An arginine projects from a loop of the target, an iron-binding zinc finger CDGSH type domain-containing protein, and meets two aspartates and a leucine of the starting nanobody. All structures and binding changes described here are computed predictions, not experimental observations.

Target sequence: MSASIVPYEDGPLIVRGDFELRTPDGQPIDPGRGTVALCRCGRSAIKPFCDGTHKAVRFKAGTGRESPAPRQDRL

Starting nanobody: QVQLVESGGGSVQAGGSLRLSCAASGNTSSIDSMGWFRQGPGKEREGVASIIIRYGRTYYTDSVKGRFTISQDNAKNTIYLQMNSLKPEDTAMYFCAGADLLGLPLEYEDLYDYWGRGTQVTVSS

A model of the two together, with the target as the first chain:
């Protein structure tokens, strides 16, 4: 089965399913969990995992794909 | 298999205090985080507080900040909710929940895998 990655509004990425977390040189990061919450805000004290700091820093991010401002308004 | 058992609920006058306990048993090595939820009369269940067992990081919903404290006793596989300055609006069934999730699950109900049966807290004026 595949893995899913779901951005929670103003919060972490939630990863479920079959996945690996590794350092860039290939070392595993805490394997064996079915679910992890990954920091999106960049301010967690336990990176790469979410510790709730996004609430304190009022991090803002949506749940979908963001785009830069459109070149032209759509009507 | 994991079982969560709450205790410490009861009736108390407004302004009073209660301490809830949640003891985990079974395959407790699969629980990385725990939390408390509550459901008041006619209301949806809401998150109250959560803690990452390994790191002691905590979250509180705004309505309880400064009044409630979540804590743990790792030797007993138990978390606590110390509830001070109780108000009638704190009246609810309080549920303990556990997560097999690396990271703080906060108030996100869908991130919790295990649930207790609840303990009633009633705050009278």
């Amino acid at each position: 089965m595949s893995a899913s990655i779901v951005p929670y509004e103003d919060g972490p990425l939630i990863v479920r399913g079959d996945f690996e977390l590794r350092t860039p040189d290939g070392q595993p990061i805490d394997p064996g969990r079915g679910t992890v919450a990954l920091c999106r805000c960049g301010r967690s004290a336990i990176k790469p995992f979410c510790d709730g700091t996004h609430k304190a820093v009022r991090f803002k991010a949506g749940t979908g794909r963001e785009s830069p401002a459109p070149r032209q308004d759509r009507l | 298999q994991v079982q969560l058992v709450e205790s410490g609920g009861g009736s108390v006058q407004a302004g009073g205090s209660l301490r809830l306990s949640c003891a985990a048993s079974g395959n407790t090595s699969s629980i990385d985080s725990m939390g408390w939820f509550r459901q008041g009369p006619g209301k949806e269940r809401e998150g109250v507080a959560s803690i990452i067992i390994r790191y002691g990081r905590t979250y509180y919903t705004d309505s309880v900040k400064g009044r409630f404290t979540i804590s743990q006793d790792n030797a007993k596989n138990t978390i606590y909710l110390q509830m001070n300055s109780l108000k009638p609006e704190d009246t609810a069934m309080y549920f303990c929940a556990g997560a097999d999730l690396l990271g703080l699950p906060l108030e996100y109900e869908d991130l919790y895998d295990y649930w207790g049966r609840g303990t009633q807290v009633t705050v009278s004026s």

Numbering runs sequentially along each chain, without an antibody scheme. The arginine is target R33, and its partners are binder D32, D100 and L102. The binder's third recognition loop, CDR3, supplies most of the interface. Every mutation is made in the binder, and each variant is built on and compared with the incumbent, the best design so far.

## Variant 1: L102D

Our model suggests that L102D hinders recognition of the target. In CDR3, L102 rests against target D30, R33, V36 and F49, while its backbone hydrogen-bonds to those of T35 and A37. The variant has no reliable bound structure, plausibly because a carboxylate is costly to bury among partly nonpolar neighbours.

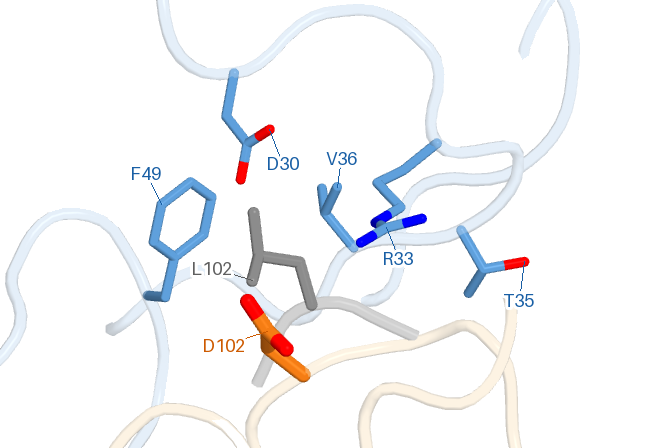
L102D overlaid on the incumbent's pose, with the old side chain gray, the new one orange, and target D30, R33, T35, V36 and F49 blue. These views use one predicted model apiece and draw its polar contacts as dashes; the text goes by what most predictions agree on, which may be fewer bonds.

## Variant 2: D100L

Under D100L, predicted affinity for the target goes down. D100 in CDR3 forms a salt bridge with target R33. Leucine is similar in size but uncharged, and the missing ion pair may explain why the binder's placement becomes uncertain.

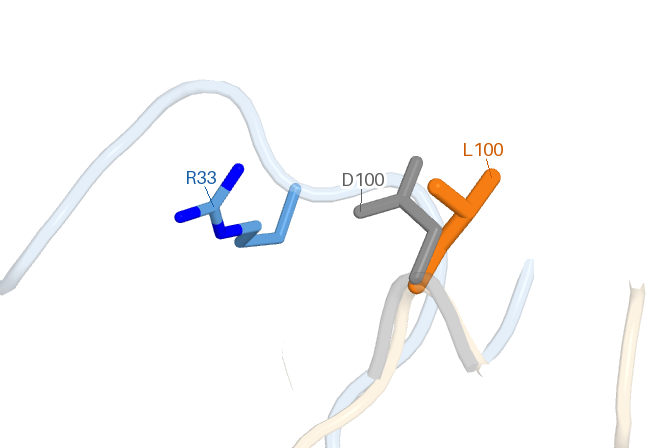
D100L overlaid on the incumbent's pose beside target R33.

## Variant 3: D32E+L102V

In this binder, D32E+L102V is expected to reduce binding. D32 in CDR1 lies against target R33 and pairs with its charge. Glutamate lengthens that acid, while valine shortens the side chain reaching target F49. No dependable complex emerges, and either mutation could be responsible.

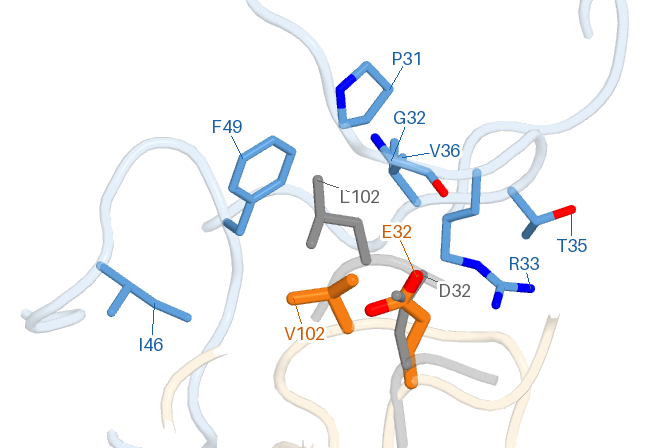
D32E+L102V among target residues including R33, T35, V36 and F49.

## Variant 4: D110L

The model suggests that D110L impairs recognition. D110 in CDR3 hydrogen-bonds to target Y8 and holds target R16 through a salt bridge and a backbone hydrogen bond. Leucine's side chain can make no polar bonds, a likely reason that the variant finds no convincing position.

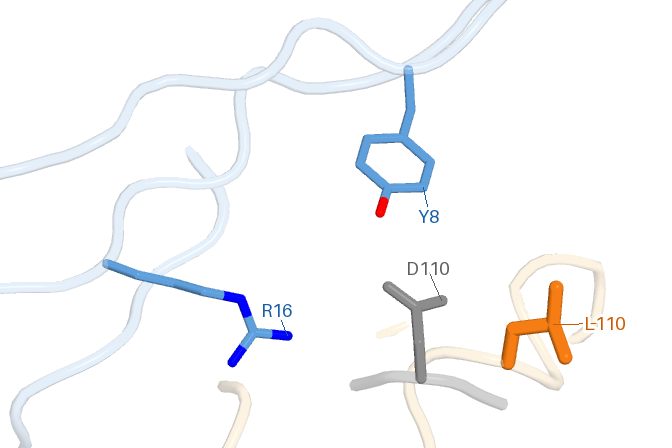
D110L beside target Y8 and R16.

## Variant 5: D32R+L102P

With D32R+L102P, computed affinity falls. Arginine puts a like charge where D32 pairs with target R33, and proline removes the backbone NH from a residue bonded to the backbone of target T35 and A37. Either could do harm, but the binding geometry is unresolved.

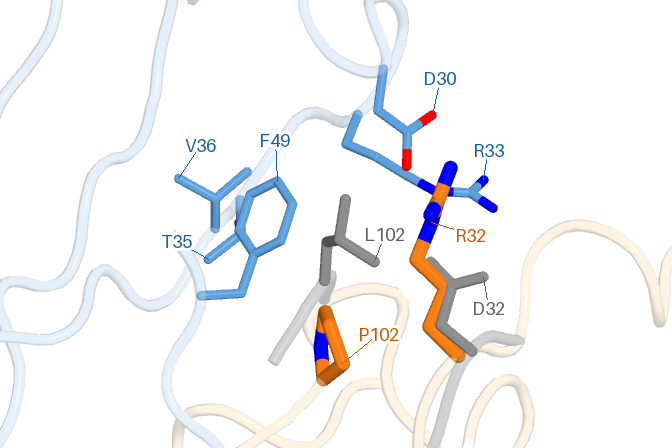
D32R+L102P overlaid on the incumbent's pose near target D30, R33, T35 and F49.

## Variant 6: D100G

D100G is predicted to reduce binding. Glycine removes the side chain that pairs with target R33, and the model cannot place the binder reliably. Since both leucine and glycine fare worse here, the lost charge is the simplest explanation.

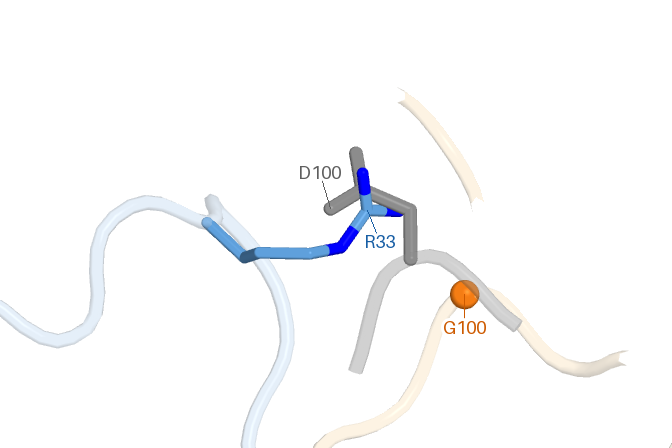
D100G beside target R33.

## Variant 7: R54N

Our model suggests that R54N hinders recognition. R54 in CDR2 forms a salt bridge with target D30 but also sits near the positive target R33. Neutral asparagine gives up both attraction and repulsion. The attraction may matter more in this incumbent, though no trustworthy structure confirms it.

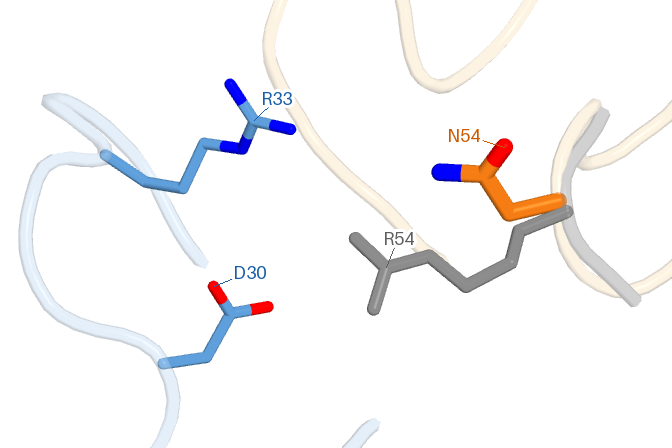
R54N overlaid on the incumbent's pose near target D30 and R33.

## Variant 8: R54F+L111I

Under R54F+L111I, modelled affinity goes down. Phenylalanine cannot keep the salt bridge to target D30, and isoleucine moves the branch point of a CDR3 side chain fitted against target Y8 and I14. The complex is poorly defined, and the two effects cannot be separated.

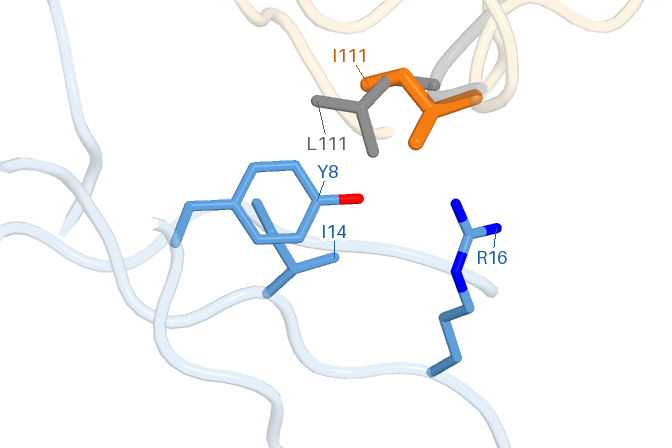
L111I overlaid on the incumbent's pose near target Y8, I14 and R16.

## Variant 9: L106V+E107D

In this binder, L106V+E107D is predicted to boost binding greatly. Both CDR3 side chains shorten by one carbon yet keep their partners: V106 lies against target H54 and K55, and D107 retains the salt bridge to K55.

The contacts change elsewhere. Binder framework residue D62 gains a salt bridge with target R58, binder Y108 meets target P12, and binder L102 trades target D30 and V36 for P31. Binder R54 loses its bridge to target D30. Shorter side chains may let the whole nanobody settle differently, although neither mutation can be credited alone. This variant becomes the incumbent.

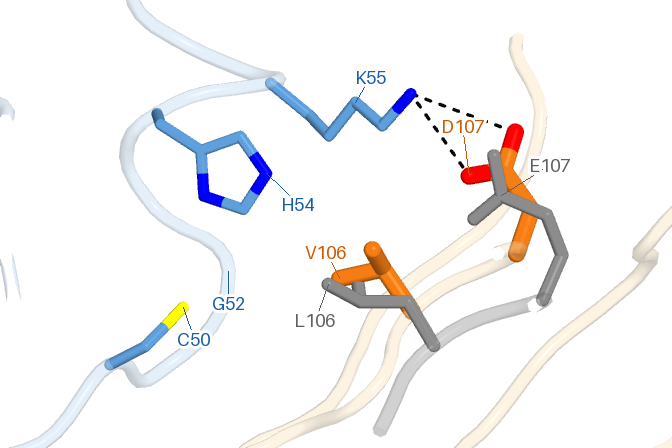
L106V+E107D beside target C50, G52, H54 and K55.

## Variant 10: S29E+L101S

The model suggests that S29E+L101S severely hinders recognition. In the incumbent, S29 of CDR1 has a backbone hydrogen bond with target R33, and L101 of CDR3 covers target T35. The variant has no settled placement. Serine probably sacrifices nonpolar contact, but the larger, charged residue at 29 may also contribute.

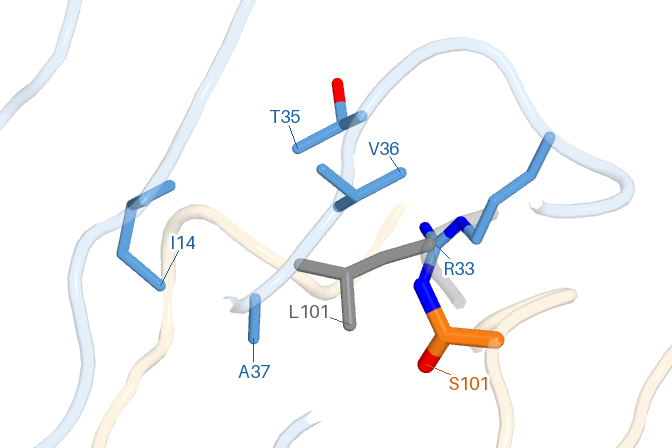
L101S near target I14, R33, T35, V36 and A37.

## Variant 11: Y108V

Under Y108V, predicted affinity drops sharply. This CDR3 tyrosine lies against target Y8 and P12 and hydrogen-bonds to target H54. Valine has neither the broad ring nor the hydroxyl, and losing them probably explains why no credible complex forms in the model.

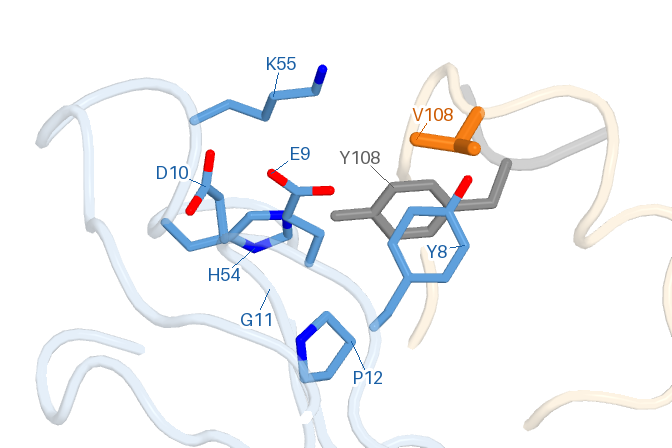
Y108V among target residues including Y8, P12 and H54.

## Variant 12: D32T

D32T leaves predicted binding about the same. Threonine still touches target R33, although the salt bridge disappears, as does the hydrogen bond from binder S29. Charge at position 32 thus seems dispensable, perhaps because binder D100 still pairs with the arginine. The incumbent stays, keeping D32.

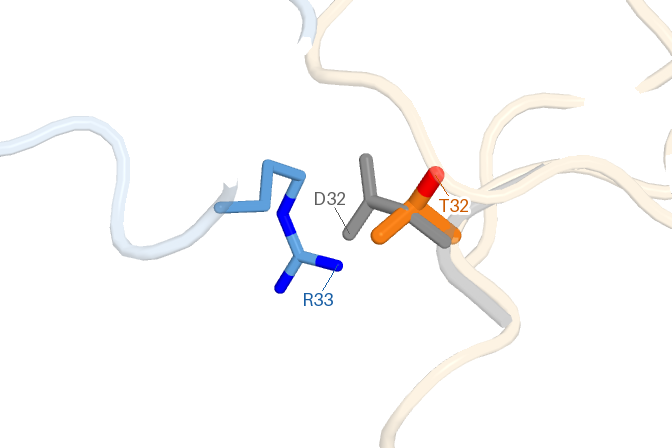
D32T beside target R33.

## Variant 13: D100R+L111F

Our model suggests that D100R+L111F strongly hinders recognition. The acid facing target R33 becomes a base, and a bulky ring replaces the leucine against target Y8 and I14. Repulsion would fit the earlier losses at position 100, but with the structure uncertain, crowding at 111 is also possible.

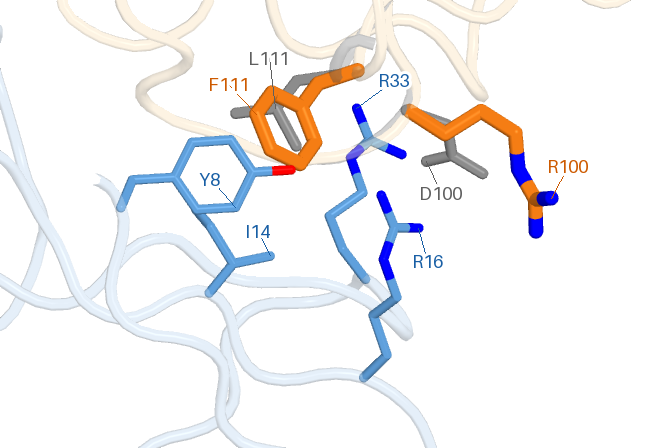
D100R+L111F overlaid on the incumbent's pose near target Y8, I14, R16 and R33.

## Variant 14: Y59E+L101F

With Y59E+L101F, computed affinity falls steeply. Y59 in CDR2 leans on target K55, and binder L101 on target T35. Glutamate could in principle pair with the lysine, yet no reliable arrangement appears. Losing one ring, accommodating the other, or both may be the cause.

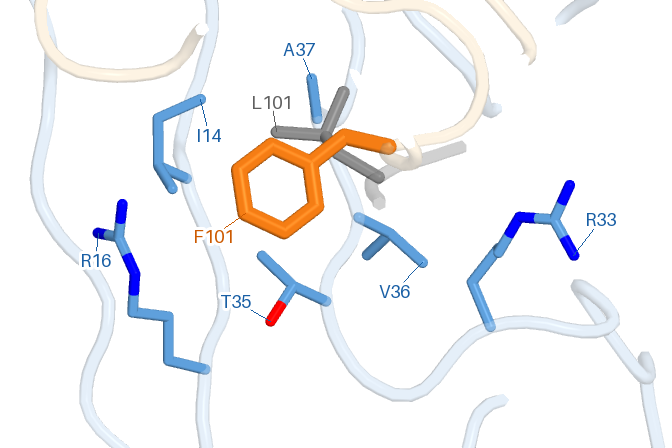
L101F among target residues including I14, T35, V36 and A37.

## Variant 15: L101E+D110L

L101E+D110L is expected to reduce binding greatly. A charge replaces the leucine on target T35, while binder D110, which now touches and hydrogen-bonds to target Y8, becomes nonpolar. The new contacts are uncertain. D110L is already unfavourable alone in the starting design, so the share due to L101E is unknown.

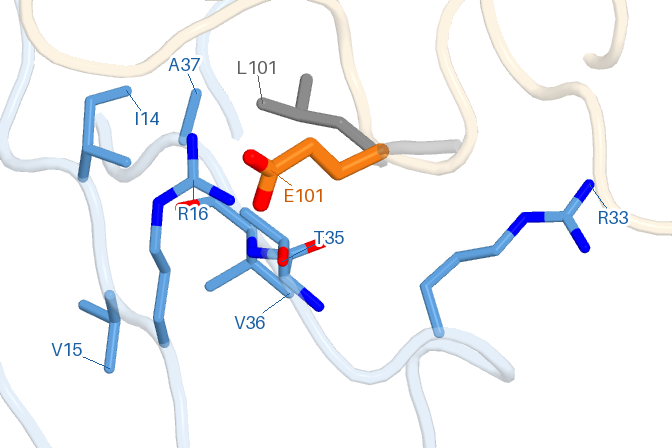
L101E overlaid on the incumbent's pose near target I14, R16, R33 and T35.

## Variant 16: L104N

Our model suggests that L104N enhances recognition of the target. L104 in CDR3 touches target D51 and shares a backbone-to-backbone hydrogen bond with target C50. Asparagine keeps both, adds a hydrogen bond to the D51 backbone and contacts target G52. Its amide appears to suit this loop's accessible backbone better than a hydrocarbon does. The variant becomes the incumbent.

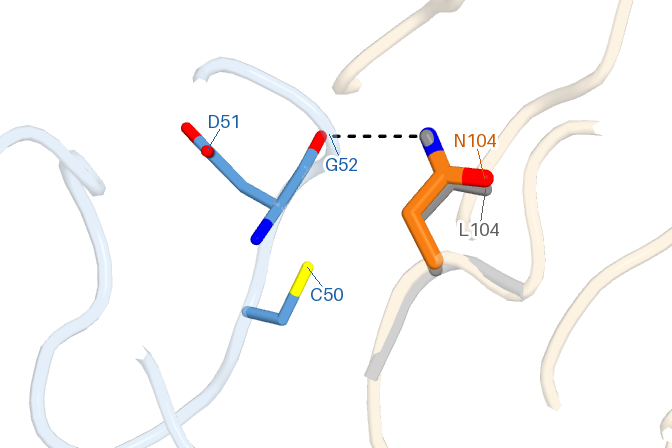
L104N beside target C50, D51 and G52.

## Variant 17: R57N+N104S

Under R57N+N104S, predicted affinity goes down. Position 57 in CDR2 still touches target D51, but a hydrogen bond replaces its salt bridge. Binder S104 keeps the backbone bond to target C50 and lies against C50 and D51, yet loses the bond to the D51 backbone and the G52 contact. Both mutations plausibly loosen the hold on this loop.

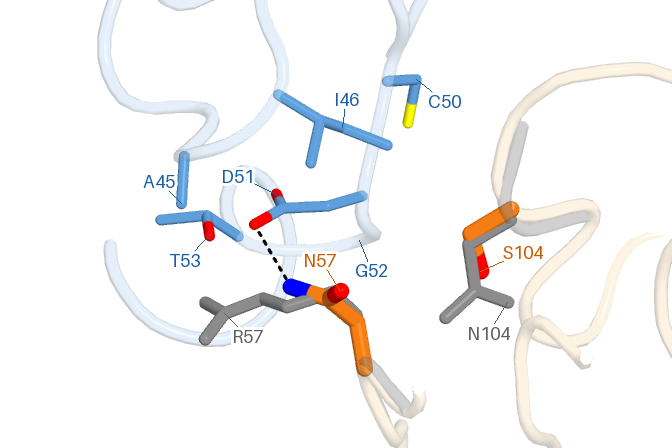
R57N+N104S among target residues including C50, D51 and G52.

## Variant 18: L101Y

In this binder, L101Y greatly reduces modelled binding. Where leucine covers target T35, tyrosine lies against V36 and A37 instead. Binder N104 loses target G52, while binder R57 gains a hydrogen bond to target T53. The larger ring seems to disturb the fit of CDR3, and the new contacts apparently do not compensate.

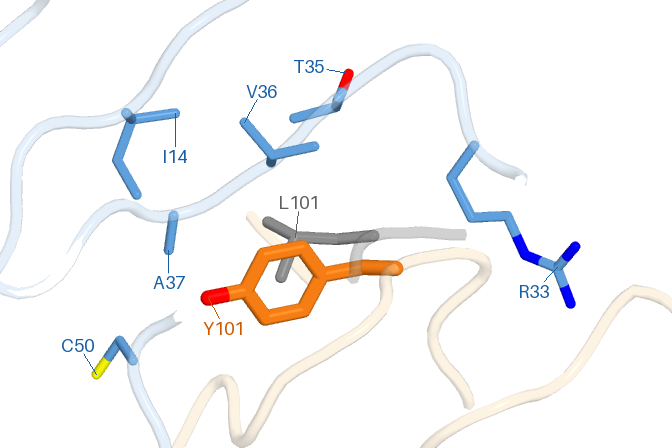
L101Y among target residues including T35, V36 and A37.

## Variant 19: R57Y+Y59E

The model suggests that R57Y+Y59E severely impairs recognition. CDR2 gives up both the charge that pairs with target D51 and the ring resting on target K55, and no clear binding mode remains. A more negative CDR2 may suit D51 poorly, though neither mutation is tested alone.

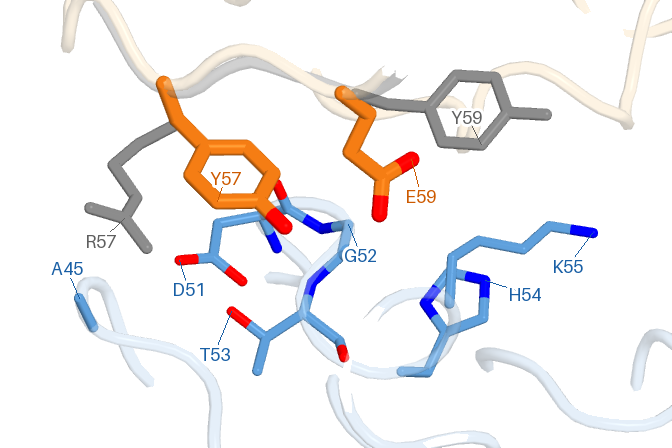
R57Y+Y59E overlaid on the incumbent's pose near target D51, T53, H54 and K55.

## The final design and what the target favours

The best design is variant 16, which carries L104N+L106V+E107D. It is predicted to bind far better than the starting nanobody, and its interface is modelled with confidence.

Final sequence: QVQLVESGGGSVQAGGSLRLSCAASGNTSSIDSMGWFRQGPGKEREGVASIIIRYGRTYYTDSVKGRFTISQDNAKNTIYLQMNSLKPEDTAMYFCAGADLLGNPVDYEDLYDYWGRGTQVTVSS

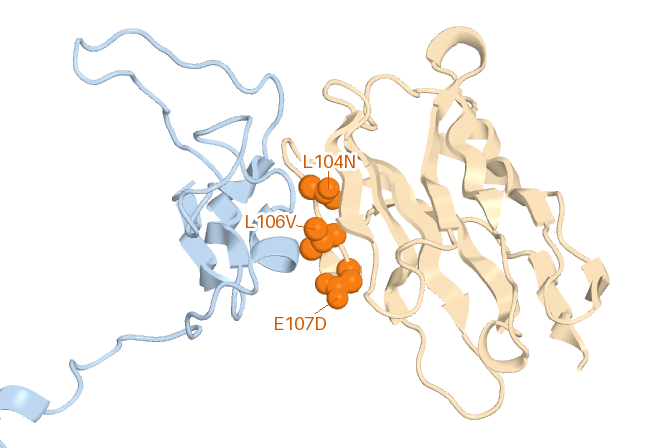
The final complex, with the target pale blue, the binder pale orange and the side chains of L104N+L106V+E107D as orange spheres.

The predictions favour an interface carried by CDR3, with aspartates at 100 and 107 opposite target R33 and K55, and valine at 106 accompanying the shorter acid at 107. They favour leucine at 101 against target T35, and leucine at 102 against target P31 and F49, with its backbone free to pair with T35 and A37. Asparagine at 104 suits the backbone of target D51, tyrosine at 108 spans target Y8, P12 and H54, and aspartate at 110 bonds to Y8.

Binder R57, Y59 and L111 also appear worth keeping, though that evidence comes only from double mutations, whereas position 32 tolerates threonine. The predictions argue against removing the acid at 100 or 110, burying one at 102, enlarging 101 to tyrosine, or trading the ring at 108 for a small aliphatic side chain.